# Side-chain requirements for a nanobody against a phage antirepressor protein

Target, a phage antirepressor protein (possibly one domain of it): METKIALFKGRRIRKALHNKEWWFVIADIVEVLTDSVQVGGYIKDMRRRDPELNKGWGQIATPLSIQTEGGVQQLNCANTERITI

Starting nanobody, numbered sequentially along the chain: DVQLVESGGGLVQPGGSLRLSCAYSGSSFRIFGVDWYRQAPGKERELVAGIIGLLRGTADSTNYADSVKGRFTISRDSAKNTVYLQMNSLKPEDTAVYYCNAGAIRGDTVQDYWGQGTQVTVSS

This is the structural model for those sequences.
Amino acid sequence: METKIALFKGRRIRKALHNKEWWFVIADIVEVLTDSVQVGGYIKDMRRRDPELNKGWGQIATPLSIQTEGGVQQLNCANTERITI
Amino acid sequence: DVQLVESGGGLVQPGGSLRLSCAYSGSSFRIFGVDWYRQAPGKERELVAGIIGLLRGTADSTNYADSVKGRFTISRDSAKNTVYLQMNSLKPEDTAVYYCNAGAIRGDTVQDYWGQGTQVTVSS
């Protein structure tokens, strides 16, 4: 699976094609929107504070193989149907 | 394309309150989040508050700049396609033009859209 890049506010959002749809790394989106450098902790706290979000996390996030500095890792990704207001 | 219109700005005394609205519209769009930014004269635009929509959560994920925590509240009404910023206990240093910024996924791209801004002035 090949990791691609989208630009959002000039910052990198990692994406991958999966099941004929584009899926975006959730942590990258959260980082840009919150301007946070500790996104992992932010997401963990967010899930802890919202029981329905935590309960439904598996229906929002799909782990996909994404290239990182430390090699290919499974990162939580979402498509447009999974993240919307 | 997505269009954003801010409203609700004005002149208020210190300690007062204002509620800003960011109405978003357009065809064939899905917005995953809205941020409020502000820019005071001679300063860089800074992030004030943000809201991220998550399909399965019952509460939106929100975040705030330290300078406004406890005083400002971001919220949404999706039936009205509107995001709000409730600003309480206003201080002169909150004086700025406030902008909303929406993020949307369009196919394989992520795009953001800006409103024109609304002036908030906190003065005696």
């Amino acid at each position: 699976m090949e990791t691609k890049i989208a630009l959002f506010k000039g910052r990198r959002i990692r994406k991958a094609l999966h099941n004929k749809e584009w899926w975006f790394v959730i942590a990258d989106i959260v980082e840009v929107l919150t301007d946070s450098v500790q996104v992992g902790g932010y997401i963990k706290d967010m899930r802890r504070r919202d029981p329905e979000l935590n309960k439904g996390w598996g229906q929002i996030a799909t782990p996909l193989s994404i290239q990182t500095e430390g090699g290919v890792q499974q990162l939580n990704c979402a498509n447009t149907e999974r993240i919307t207001i | 394309d997505v269009q954003l219109v801010e409203s609700g700005g004005g002149l208020v005394q210190p300690g007062g309150s204002l509620r800003l609205s960011c109405a978003y519209s357009g065809s064939s769009f899905r917005i995953f989040g809205v941020d409020w930014y502000r820019q005071a004269p001679g300063k860089e635009r800074e992030l004030v508050a943000g809201i991220i929509g998550l399909l399965r959560g019952t509460a939106d994920s929100t975040n705030y700049a330290d300078s406004v925590k406890g005083r400002f509240t971001i919220s949404r009404d999706s039936a009205k396609n509107t995001v709000y910023l409730q600003m309480n206990s206003l201080k002169p240093e909150d004086t700025a033009v406030y902008y909303c910024n929406a993020g949307a996924i369009r196919g394989d791209t992520v795009q953001d859209y800006w409103g024109q801004g609304t002036q908030v002035t906190v003065s005696s």

All structures and effects on binding described here come from computation, not from experiment.

## Step 1: Phe32→Gly/Gly53→Phe/Leu54→Asn

In the binder's CDR1, Phe32 contacts target Phe8, Ile29, Leu33 and Ile83. In CDR2, Gly53 forms a backbone hydrogen bond with target Thr84, and Leu54 rests against target Met46 and Leu53. In silico, Phe32→Gly/Gly53→Phe/Leu54→Asn should lower affinity sharply, and the starting design is retained. No reliable complex emerges. Removing two hydrophobic side chains and crowding a backbone contact could each contribute.

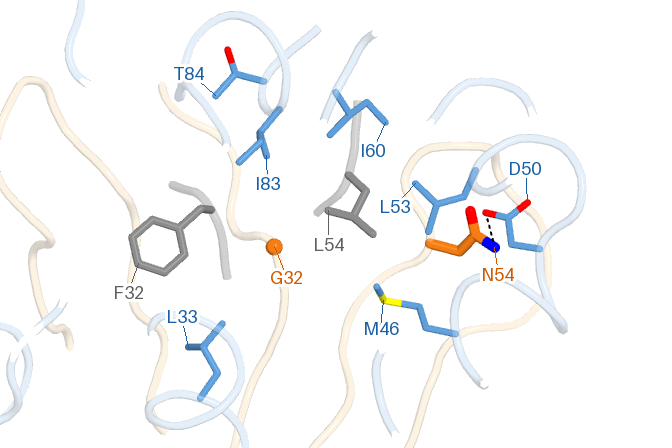
Phe32→Gly and Leu54→Asn near target Leu33, Met46, Leu53 and Ile83, with old side chains gray, new ones orange and target residues blue. In every panel, a dashed line is a polar contact in that particular model; the discussion ignores those that don't recur across predictions.

## Step 2: Leu55→Gly

Binder Leu55, in CDR2, only grazes target Arg82. Its replacement by glycine is a predicted improvement, and the variant becomes the best design so far. Gly55 forms a backbone-to-backbone hydrogen bond with Arg82, while binder Ile105 gains contact with target Asn79. Glycine's conformational freedom plausibly lets CDR2 meet the backbone of this target loop.

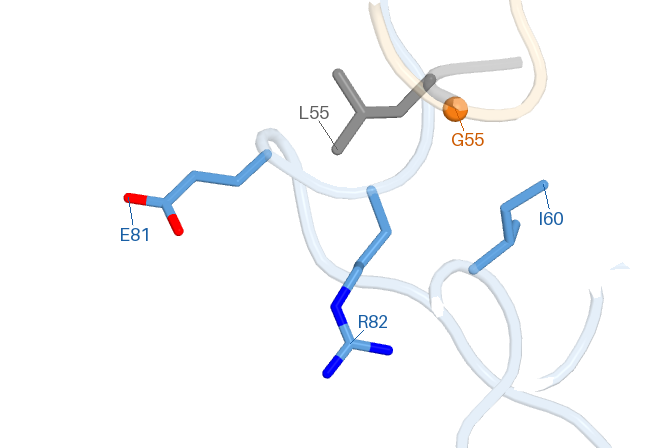
Leu55→Gly beside target Ile60, Glu81 and Arg82.

## Step 3: Phe32→Met/Leu54→Tyr/Gly103→Tyr

Binder Phe32 and Leu54 both meet hydrophobic target residues, whereas Gly103 in CDR3 scarcely reaches target Phe8. The three substitutions together are predicted to impair binding severely and are discarded. The binder shifts: Met32 no longer contacts target Phe8 or Leu33, Tyr103 touches both, and Tyr54 lies along target Glu52, Leu53, Gly56 and Trp57. Binder Asp35 trades its salt bridge with target Lys9 for one with Arg47. The new contacts apparently do not compensate for the displacement.

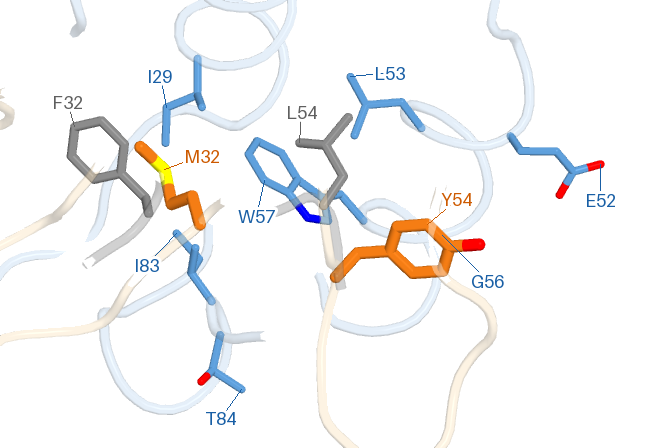
Leu54→Tyr and Phe32→Met among target Ile29, Leu53, Trp57 and Ile83.

## Step 4: Phe32→Ser

Here binder Phe32, the partner of target Phe8, Ile29, Leu33 and Ile83, changes alone. The Phe32→Ser variant is expected to bind far worse and is rejected. No dependable binding geometry is found. A small polar side chain presumably cannot fill this hydrophobic site, where strand, helix and loop residues converge.

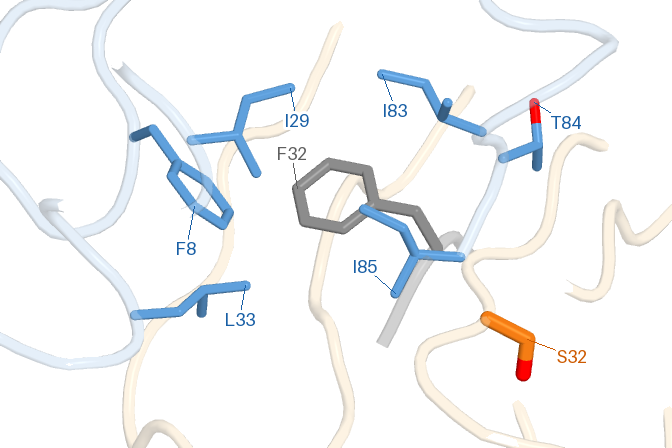
Phe32→Ser facing target Phe8, Ile29, Leu33 and Ile83.

## Step 5: Ile52→Leu/Thr58→Tyr/Ile105→Phe

In CDR2, Ile52 touches target Val30 and Leu33, and Thr58 has no persistent partner. In CDR3, Ile105 contacts target Phe24, Asn79, Thr80 and Ile83. The computed reading is a probable gain in affinity, and all three substitutions are carried forward.

Tyr58 lies across target Glu52, Leu53, Gly56, Gln59 and Ile60, a helical surface where the glycine leaves room for a flat ring. Phe105 meets target Phe24, Ile29 and Thr80, while Leu52 keeps only Leu33. The added aromatic surface may outweigh a new close approach between the like charges of binder Arg56 and target Arg82, although this step cannot apportion credit.

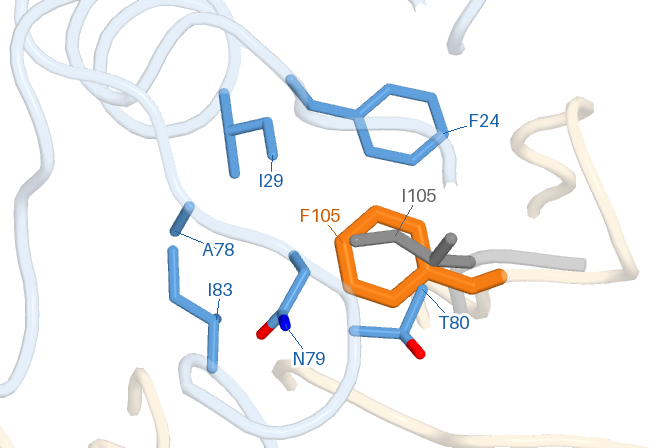
Ile105→Phe near target Phe24, Ile29, Thr80 and Ile83.

## Step 6: Phe32→Tyr/Leu52→Gly/Tyr58→Ile

Binder Phe32 now contacts target Phe8, Ile29 and Ile83, Leu52 touches target Leu33, and Tyr58 covers the helical surface around target Gly56. In silico, Phe32→Tyr/Leu52→Gly/Tyr58→Ile should lower affinity greatly, so it is set aside. The complex cannot be modelled with confidence, and with three packing sites altered, the cause remains unresolved.

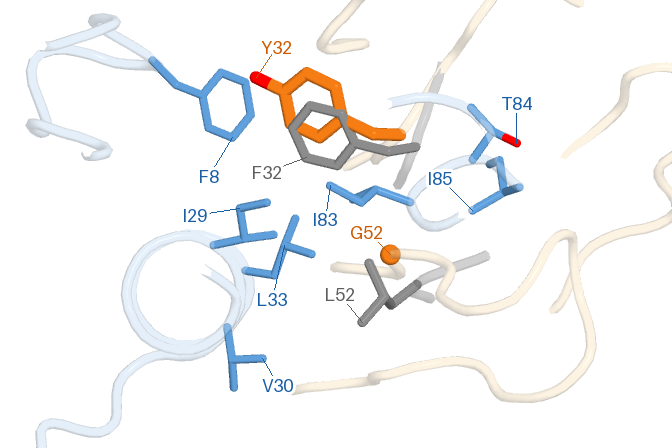
Phe32→Tyr and Leu52→Gly near target Phe8, Ile29, Val30 and Leu33.

## Step 7: Phe32→Tyr/Gly53→Ser/Gln111→Val

Binder Phe32 occupies its hydrophobic site, Gly53 pairs with the backbone of target Thr84, and Gln111 in CDR3 brushes target Phe8. The predicted effect of Phe32→Tyr/Gly53→Ser/Gln111→Val is a large impairment, and it is not kept. Tyr32 retains target Ile29 and Ile83 but loses Phe8. Ser53 touches target Ile85 without the former backbone bond, and Val111 remains peripheral. Either a hydroxyl in the hydrophobic site or added bulk against the target loop could be responsible.

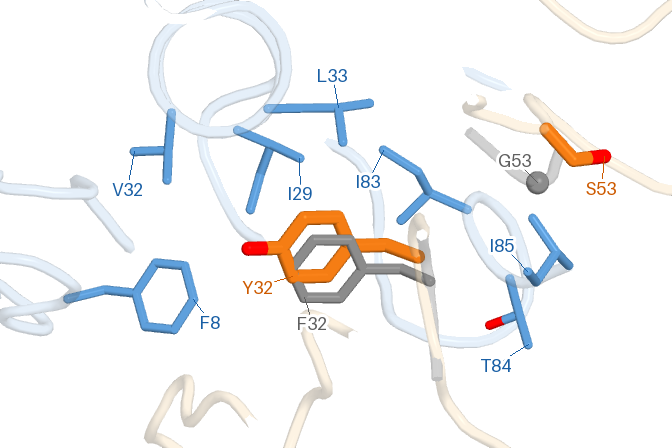
Phe32→Tyr and Gly53→Ser near target Phe8, Ile29, Thr84 and Ile85.

## Step 8: Tyr58→Gln

Binder Tyr58 spans target Glu52, Leu53, Gly56, Gln59 and Ile60. Tyr58→Gln is predicted to impair binding, so tyrosine stays. Gln58 makes no lasting contact, and a new salt bridge between binder Arg30 and target Glu81 does not offset the loss. This isolated change suggests that the helix rewards a broad ring over a flexible polar chain.

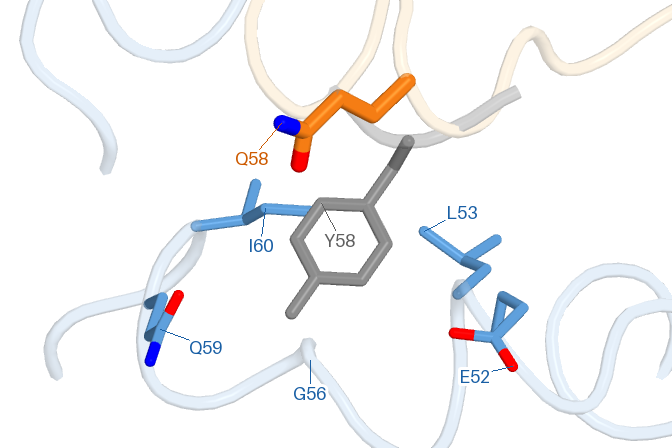
Tyr58→Gln opposite target Glu52, Leu53, Gly56, Gln59 and Ile60.

## Step 9: Gly33→Ala

Binder Gly33, in CDR1, lies at the margin of target Leu33 and Ile85. The Gly33→Ala variant is expected to bind about equally well and is not adopted. Ala33 and binder Phe32 gain contact with target Leu33, but binder Asp35 loses it, and binder Asn63 leaves target Thr34. The methyl group seems merely to redistribute packing.

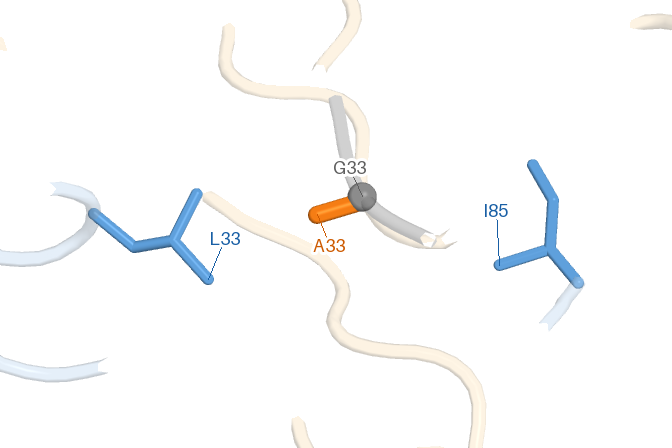
Gly33→Ala beside target Leu33 and Ile85.

## Step 10: Gly53→Ser/Gly55→Leu/Gly103→Leu

Binder Gly53 and Gly55 hydrogen-bond to the backbone of target Thr84 and Arg82, respectively, while Gly103 skims target Phe8. The calculation points to a large loss of affinity, and all three glycines are retained. Ser53 still bonds to Thr84, but Leu55 turns to target Leu53 and Ile60, leaving the Arg82 bond to binder Arg56. Leu103 contacts target Phe8 and Leu33, while binder Phe32 loses target Phe8 and Ile83, and the salt bridge to target Lys9 breaks. The added bulk may dislodge more valuable contacts.

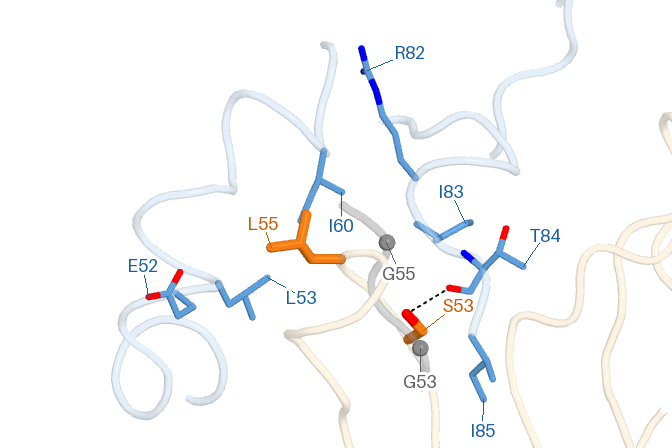
Gly55→Leu and Gly53→Ser near target Leu53, Ile60, Arg82 and Thr84.

## Step 11: Gly55→Leu/Phe105→Leu/Gln111→Glu

Binder Gly55 pairs with target Arg82, Phe105 contacts target Phe24, Ile29 and Thr80, and Gln111 grazes target Phe8. In silico, Gly55→Leu/Phe105→Leu/Gln111→Glu should lower affinity substantially, and it is discarded. Leu55 gives up the backbone bond and meets target Gln59 and Ile60, as binder Tyr58 loses Ile60. Leu105 exchanges target Ile29 for Ile83, and Glu111 stays marginal. The result agrees with the preference for glycine in step 2, though the other substitutions may contribute.

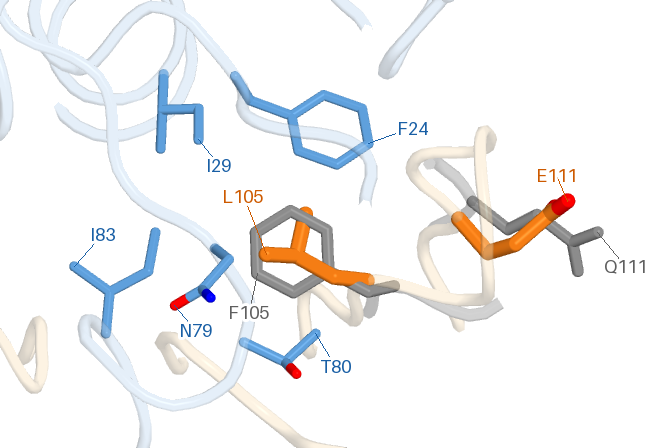
Phe105→Leu and Gln111→Glu, shown with target Phe24, Ile29, Thr80 and Ile83.

## Step 12: Gln111→Pro

Binder Gln111 makes only glancing contact with target Phe8. Proline here is a predicted improvement and enters the best design so far. Pro111 has no stable target partner, and the only gain is packing between binder Asp108 and target Lys15. These contacts explain little, but proline may restrain CDR3 in a conformation suited to the target.

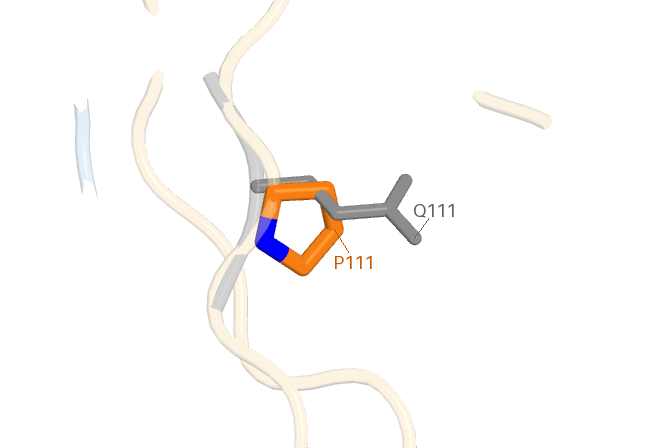
Gln111→Pro, with no target residue near enough to be drawn.

## Step 13: Phe32→Leu

Binder Phe32 bridges target Phe8, Ile29 and Ile83. Phe32→Leu is predicted to impair binding severely and is rejected. Leu32 touches target Phe8 and Leu33 but neither isoleucine. Binder Gly53 also loses its bond to target Thr84, and binder Tyr24 leaves target Ile85. Hydrophobicity alone thus appears insufficient: the site seems to need the reach and shape of a phenyl ring.

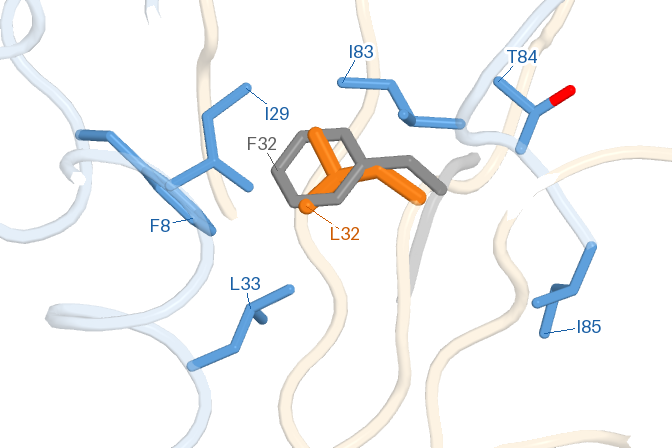
Phe32→Leu facing target Phe8, Ile29, Leu33 and Ile83.

## Step 14: Phe32→Tyr/Gly103→Tyr/Asp108→Leu

Binder Phe32 and Gly103 both adjoin target Phe8. Asp108, in CDR3, forms a salt bridge and a backbone hydrogen bond with target Lys15 and touches target Trp22. The triple variant is expected to bind far worse and is dropped. It yields no trustworthy complex. Leucine cannot form the salt bridge, but the tyrosines confound interpretation, since each has already appeared in strongly disfavored variants.

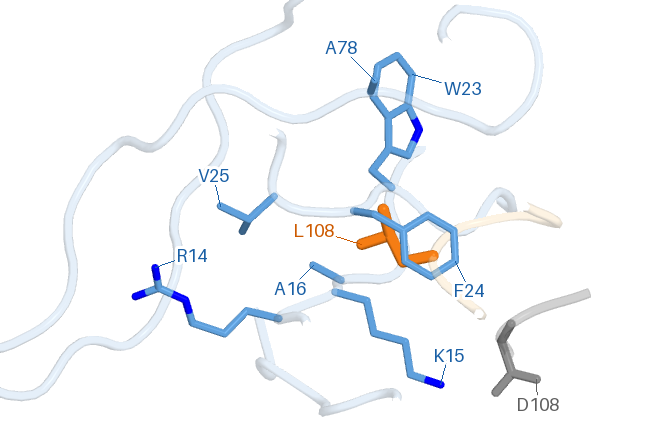
Asp108→Leu near target Arg14, Lys15 and Phe24, with the variant laid onto the earlier design's pose.

## Step 15: Arg30→Asn

Binder Arg30, in CDR1, leans against target Thr80. The computed verdict on Arg30→Asn is probably no real difference in affinity, and arginine remains. Asn30 hydrogen-bonds to target Thr80, including its backbone, and to Thr84. These bonds may simply replace bonds to water, giving little net benefit.

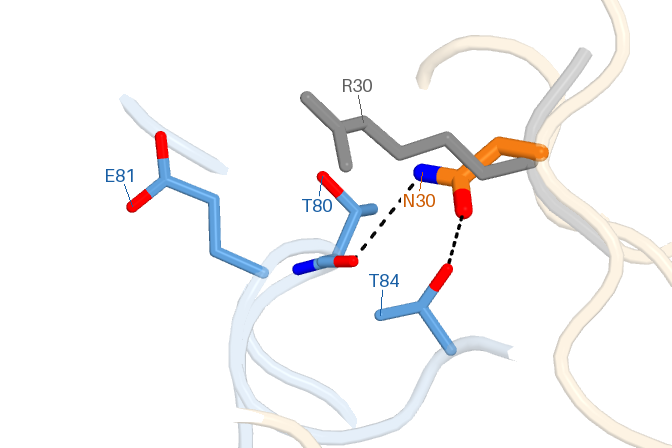
Arg30→Asn beside target Thr80, Glu81 and Thr84.

## Step 16: Asp35→Ser/Leu54→Ile/Gly103→Ser

Binder Asp35, in CDR1, forms a salt bridge with target Lys9 and touches target Leu33. Leu54 contacts target Leu53 and Ile60, and Gly103 borders target Phe8. In silico, the combination should lower affinity, and it is not carried forward. Ile54 keeps both partners and adds target Met46, while Ser103 meets Phe8. Ser35 loses the salt bridge, and binder Tyr37 its hydrogen bond to Lys9, although binder Asp112 now pairs with that lysine. Disruption around Lys9 is a plausible cause, but is not isolated.

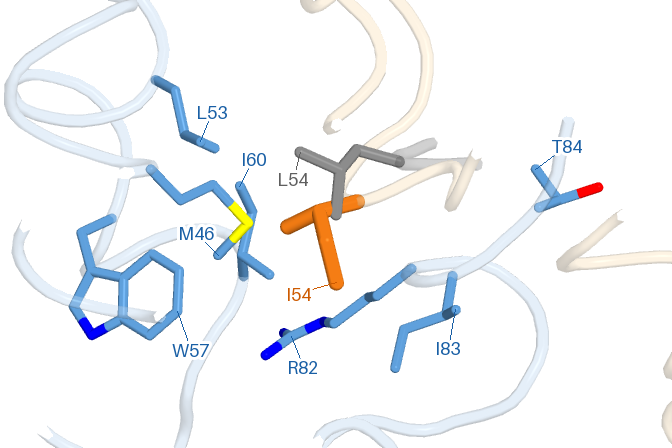
Leu54→Ile near target Met46, Leu53 and Ile60.

## Step 17: Val110→Thr

Binder Val110, in CDR3, rests against target Phe8 and Phe24. The predicted effect of Val110→Thr on affinity is neutral, so valine is kept. Thr110 retains Phe24, exchanges Phe8 for target Ala6 and hydrogen-bonds to the backbone of target Leu7. The similarly shaped side chain appears to offset lost hydrophobic contact with a polar one.

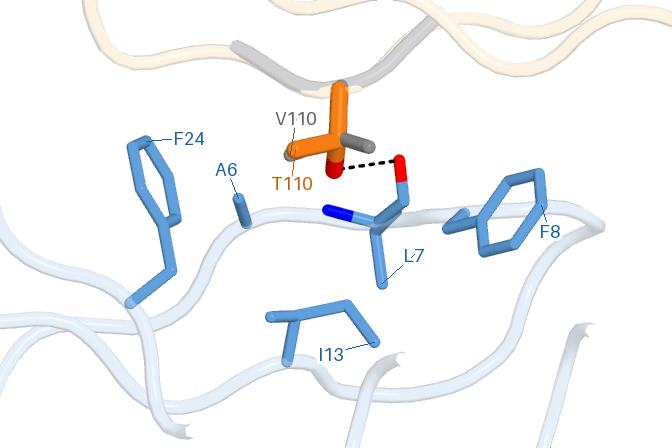
Val110→Thr near target Ala6, Leu7, Phe8 and Phe24.

## The resulting design and the target's preferences

The best design overall, reached in step 12, carries Ile52→Leu/Leu55→Gly/Thr58→Tyr/Ile105→Phe/Gln111→Pro. It is predicted to bind far better than the starting nanobody, and its interface is modelled with confidence.

Final sequence: DVQLVESGGGLVQPGGSLRLSCAYSGSSFRIFGVDWYRQAPGKERELVAGILGLGRGYADSTNYADSVKGRFTISRDSAKNTVYLQMNSLKPEDTAVYYCNAGAFRGDTVPDYWGQGTQVTVSS

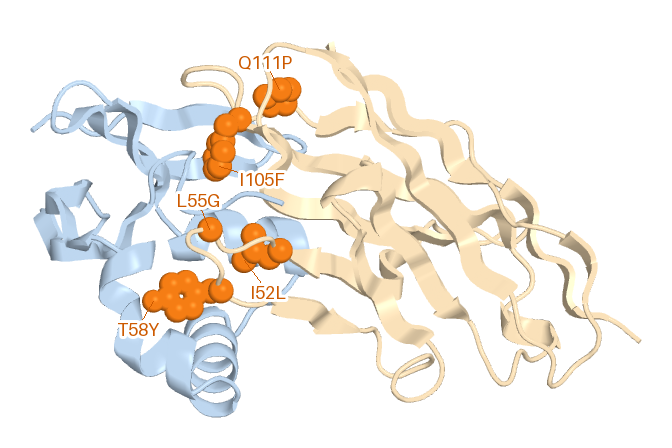
The final complex, with the target pale blue, the binder pale orange and the side chains that differ from the start as orange spheres.

The predictions most clearly favor phenylalanine at binder position 32, against target Phe8, Ile29 and Ile83. Serine and leucine are each strongly disfavored there, as is every combination containing glycine, methionine or tyrosine. They also favor Tyr58 across the target helix around Gly56, Gly55 for backbone pairing with target Arg82, and Pro111, perhaps for its rigidity.

Support for other binder positions comes only from combined changes. It points to hydrophobic Leu52, Leu54 and Phe105, to Gly53 beside target Thr84, and to acidic Asp35 and Asp108 opposite target Lys9 and Lys15. Positions 30, 33 and 110 tolerate the substitutions tried without predicted benefit.

The predictions argue against replacing Phe32, exchanging the Tyr58 ring for a flexible polar chain, or restoring bulk at position 55. Less certainly, they discourage enlarging Gly53 or Gly103 and removing the acidic partners of the target's two interface lysines.